# Side-chain swaps in a minibinder against dCTP deaminase

This site on bacterial dCTP deaminase mixes nonpolar side chains, acidic groups and backbone hydrogen-bonding partners across strands and loops. A binder has to cover the greasy surface while compensating the polar groups it takes out of water.

Target sequence: MIQPDVWIERWGESGGVTPFAREQVNAASYDVRLGDHWICPTRDPEEQRAPRFKLFPREVVLATTLEYVRIPRQVACDLKLKSTFGRLWINHSLAGWCDPGFEGNITLELQNLGPEPFVLEAGRRIAQLIFMRMEAEPRIAYGEPGSSSHYQGQRGTTRARTL

Starting minibinder, 85 residues: GLNPQNAFERVRALKKAIKELDVKGVADFAKANNFSELMMQILVMAFEKQVEKRLPKLSGEKKKRAEEILKMFREYREEARKRAQ

All structures, and all verdicts on whether a swap helps, hurts or preserves binding, are computed rather than measured. Each variant is built on and compared with the current lead, initially the starting design. Swaps are always in the binder.

## R12M

Consider R12M, which is predicted to worsen binding. In helix 1, binder R12 forms a salt bridge with target E47. Methionine is long but uncharged, so losing that pairing is a likely cause, although the variant cannot be placed reliably on the target.

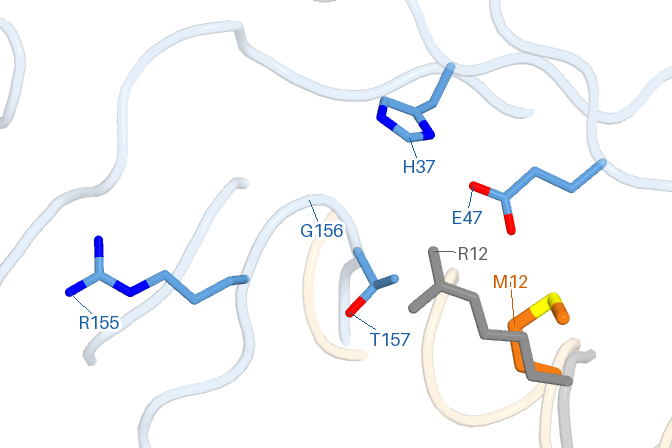
R12M overlaid on the lead's pose near target H37 and E47, with the old side chain gray, the new one orange and target residues blue. Dashes in these pictures mark polar contacts in a single prediction; the discussion ignores those that don't recur across predictions.

## K31L+F47L

The predicted effect of K31L+F47L is strongly detrimental. Binder K31 in helix 2 has no consistent partner, while F47 in helix 3 rests against target P45. Aromatic rings suit proline, and leucine may replace that contact poorly, but no dependable pose emerges and neither swap is tested alone.

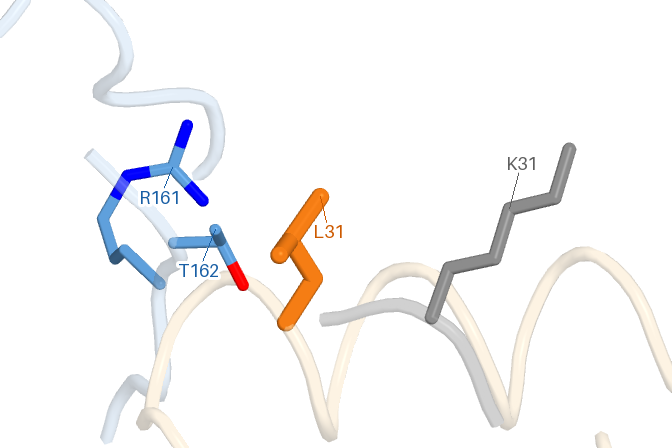
K31L overlaid on the lead's pose near target R161 and T162.

## F8I

The modelled interface after F8I is plausibly much less stable. Binder F8 in helix 1 nestles among target H37, W38, I39, E47, L62, A63 and T107. The variant's placement is uncertain, but a shorter, branched side chain probably cannot span this patch, even though it is hydrophobic.

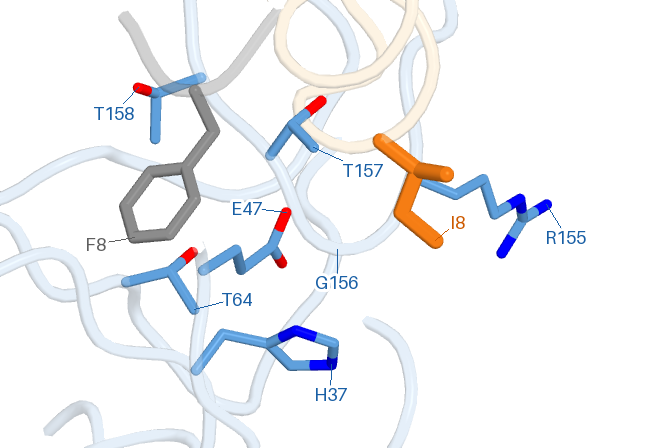
F8I overlaid on the lead's pose near target H37, E47 and T64.

## F8N

Consider F8N, which is expected to weaken binding sharply. A small polar amide replaces the ring lying against target I39 and L62, and again no trustworthy pose results. Together with F8I, this suggests that the position needs a broad nonpolar face.

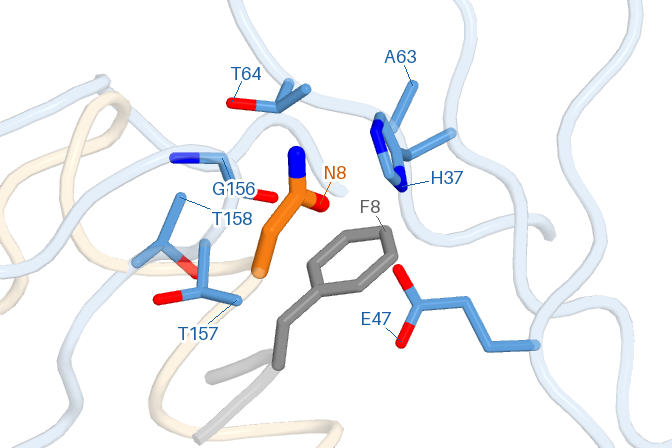
F8N overlaid on the lead's pose near target H37, E47, A63 and T64.

## N6I+Q50N

The computed effect of N6I+Q50N is very unfavorable. Binder N6 in helix 1 only grazes target T107, and Q50 in helix 3 brushes target P45 and E46. Such light contacts do not explain the drop, and there is no reliable new pose to inspect.

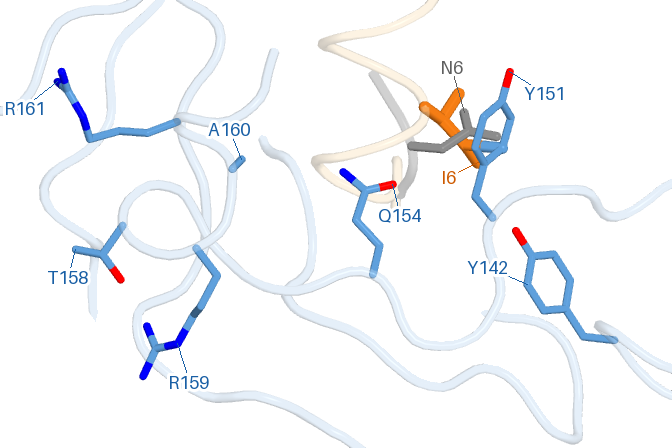
N6I with target Y142, Y151 and Q154.

## N3D+R12W

With N3D+R12W, the predicted interface is much less stable. Binder N3, in the N-terminal loop, lies against target Y142 and becomes negatively charged, while tryptophan at position 12 cannot keep the salt bridge to target E47. Either could matter, and the binding geometry is unresolved.

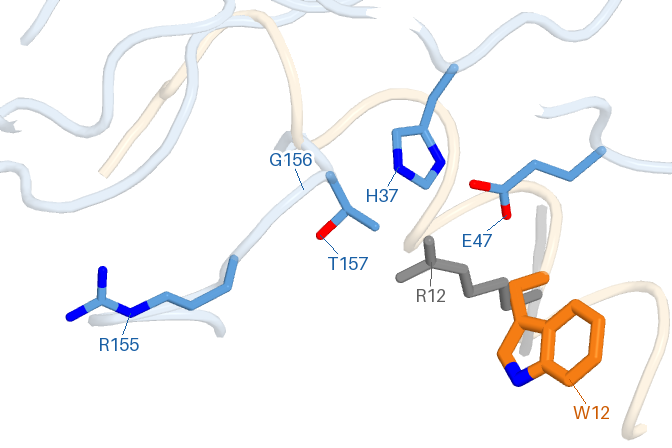
R12W overlaid on the lead's pose near target H37 and E47.

## I42A

Consider I42A, which is predicted to improve binding greatly. Binder I42 in helix 3 touches target P41 and T42, whereas alanine touches only P41. The binder shifts, bringing its S36 against target W89 and its L38 against target Q111. Isoleucine may have been propping the helix away from a better fit. This variant becomes the current lead.

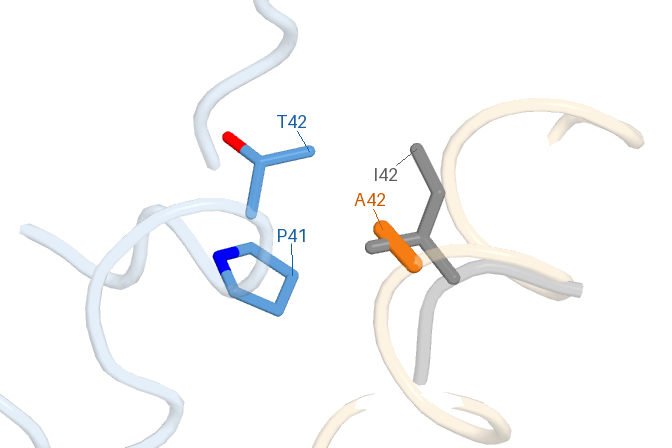
I42A with target P41 and T42.

## P4A+N34G

The effect of P4A+N34G on predicted binding is detrimental. At the start of helix 1, binder P4 leans on target L94; alanine instead hydrogen-bonds through its backbone to target A95 and T107. Binder loop residue N34 hydrogen-bonds to target N91 and S93 and contacts L94, whereas glycine merely skims L94. The pose moves, and binder N3 leaves target Y142. These losses may outweigh the new bonds.

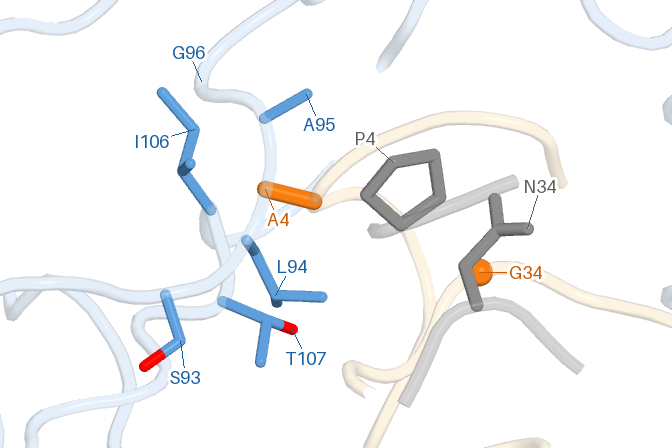
P4A+N34G with target S93, L94, A95 and T107.

## A7L+A46L

The modelled interface after A7L+A46L is plausibly far less stable. Binder position 7 in helix 1 keeps target L62 and T107 but trades L94 for E109. Position 46 in helix 3 adds target P41 to P45. The binder shifts and its N34 loses target N91 and S93, suggesting that bulk at one or both positions disturbs the fit.

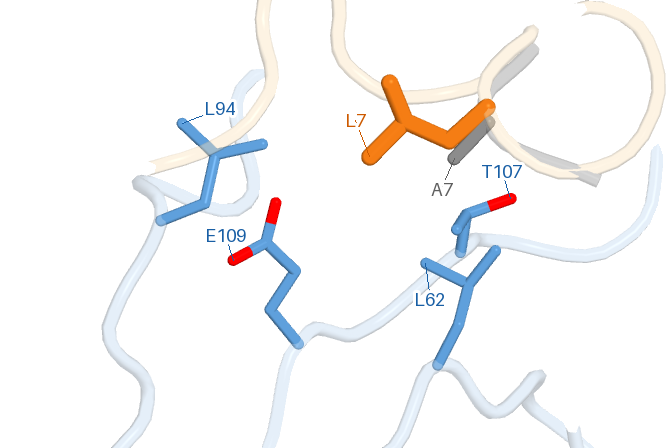
A7L with target L62, L94, T107 and E109.

## R12E

Consider R12E, which is expected to worsen binding severely. In the current lead, R12 pairs with target E47 and hydrogen-bonds to the backbone of target G156. Glutamate just reaches target H37, in a different binding pose. Repulsion from E47 is a reasonable explanation.

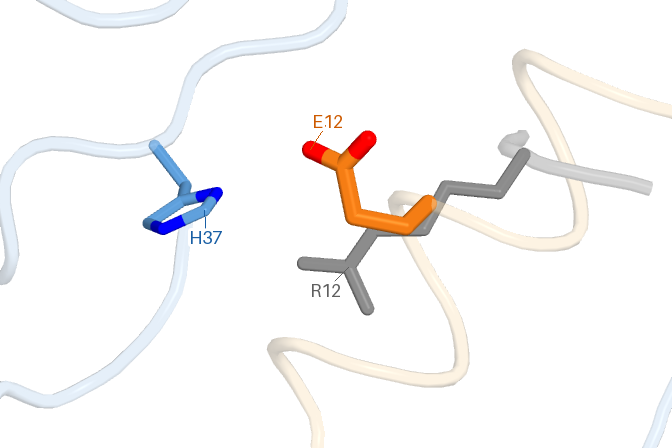
R12E near target H37, with the lead overlaid on the new pose.

## F35P

The computed effect of F35P is unfavorable. Binder loop residue F35 covers target L62, but proline finds no lasting contact. Binder N34 also loses its bond to target N91, and binder F8 loses target W38. Proline probably both removes useful nonpolar surface and constrains the loop.

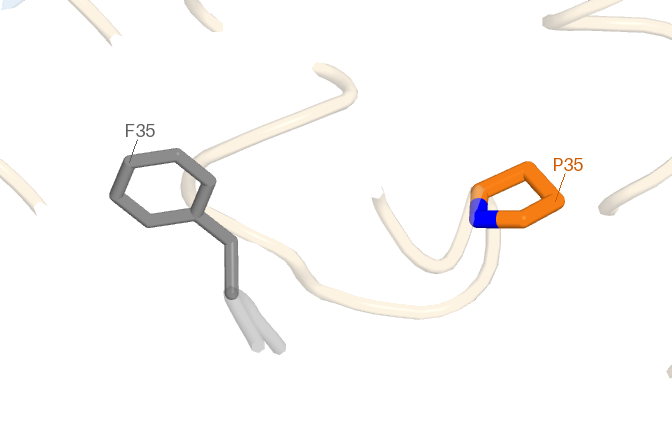
F35P with the lead overlaid on the new pose and no target residue close enough to draw.

## P4A+A30L

After P4A+A30L, the predicted interface is plausibly far more stable. Binder position 4 leaves target L94 for T64 and N105, with backbone hydrogen bonds to N105 and T107. As the pose shifts, binder G1, L2 and N3 gain hydrogen bonds to target W97, T107 and E103, respectively, while binder N34 loses its bond to target N91.

Unlike proline, alanine has a backbone NH, which may help this segment pair with the target's strands. Position 30 in helix 2 has no persistent contact before or after. Still, P4A is never tested alone and fares worse alongside N34G, so credit belongs to the pair. Both swaps join I42A in the current lead.

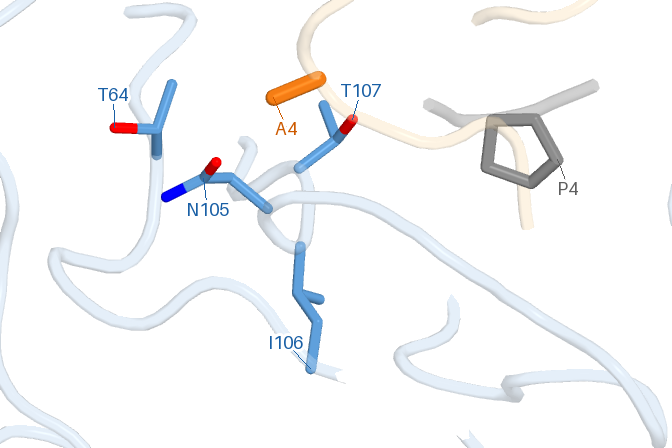
P4A near target T64, N105 and T107, with the previous lead overlaid on the new pose.

## R12K

Consider R12K, which is predicted to weaken binding. Binder R12 lies along target E47 and forms a salt bridge with it, while lysine holds no steady contact. Positive charge alone seems insufficient; arginine's reach and flat guanidinium group probably matter.

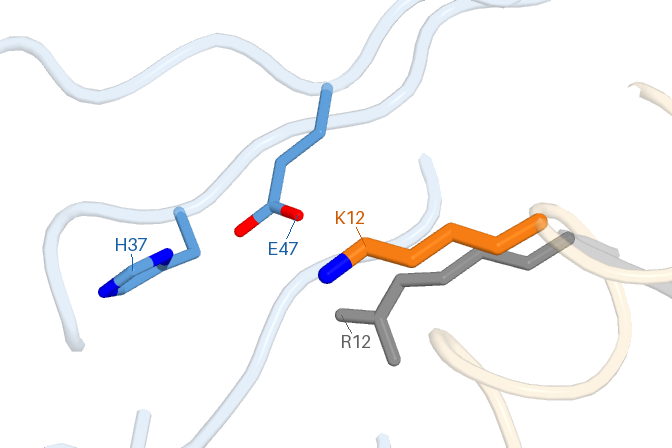
R12K with target H37 and E47.

## R12K+F35Y

The expected effect of R12K+F35Y is detrimental. Binder K12 only brushes target E47, Y35 keeps phenylalanine's contact with target L62, and binder F8 loses target T64. Since R12K is unfavorable alone, tyrosine need not be at fault, but it does not rescue the variant.

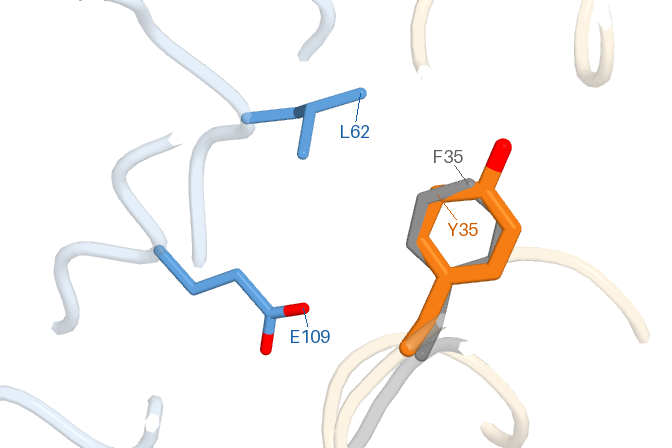
F35Y with target L62 and E109.

## N6K

The modelled interface after N6K is plausibly about as stable as before. Binder N6 hydrogen-bonds to target Y142, while lysine rests against target L163. Binder Q5 also loses its bonds to target N105. These bonds appear dispensable or offset by the new contact. The current lead keeps N6.

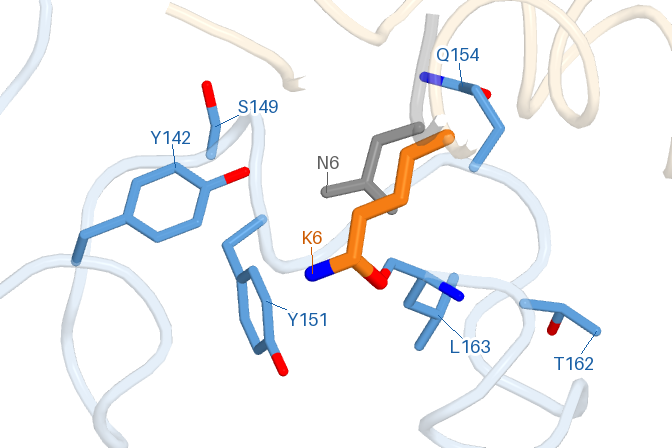
N6K with target Y142 and L163.

## N3L+R10W

Consider N3L+R10W, which lowers predicted binding. Binder N3 sits against target F102, G104 and Y142 and hydrogen-bonds to E103, T107 and Y142, while binder R10 in helix 1 grazes target Y151. Neither replacement keeps a stable contact, and binder G1 and L2 lose their hydrogen bonds as the pose moves. Losing the asparagine amide is a plausible cause, though the swaps are not separated.

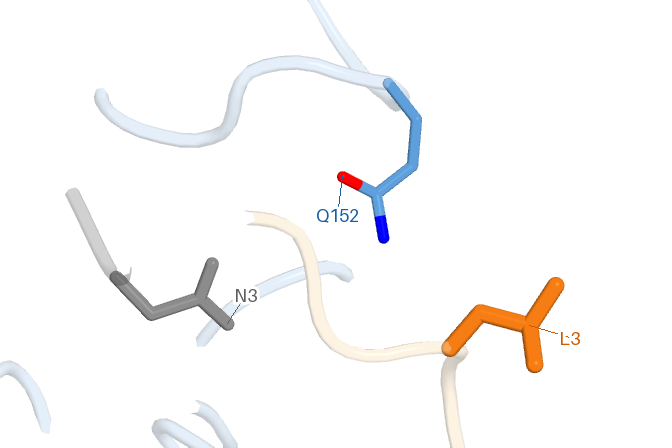
N3L near target Q152, with the lead overlaid on the new pose.

## P4A+A30L+I42A

The best design overall carries P4A+A30L+I42A. It is predicted to bind far better than the start, with a confidently modelled interface.

Final sequence: GLNAQNAFERVRALKKAIKELDVKGVADFLKANNFSELMMQALVMAFEKQVEKRLPKLSGEKKKRAEEILKMFREYREEARKRAQ

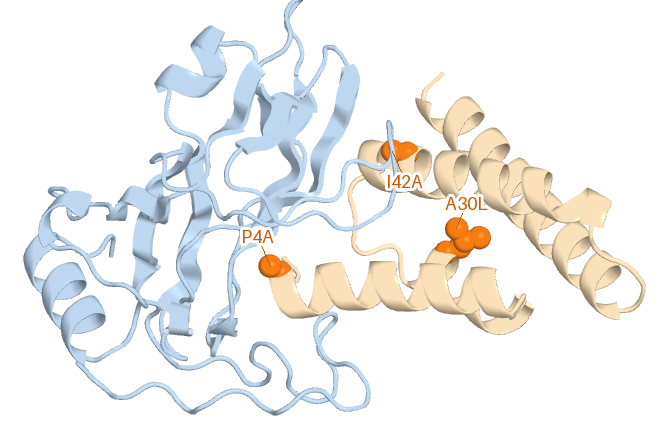
The final complex, with the target pale blue, the binder pale orange and the P4A+A30L+I42A side chains as orange spheres.

## What this target wants

The predictions favor a binder whose N-terminus hydrogen-bonds to target W97, E103, N105 and T107, with asparagine at position 3 and alanine at 4, the latter supported only together with L30. In helix 1, they favor aromatic F8 over target I39 and L62, and arginine at 12 facing target E47. Binder K15 pairs with target E46 but is untested, and position 6 tolerates lysine.

Further along, they favor a ring at binder position 35 against target L62 and a small side chain at 42 beside target P41. Binder S36 bonds to target E109, and binder L38, M39, L43 and F47 supply nonpolar contacts, though none is varied alone.

The predictions argue against shrinking F8, replacing R12 even with lysine, or putting proline at 35. Paired swaps also counsel caution about enlarging A7 and A46 or removing the amides of N3 and N34.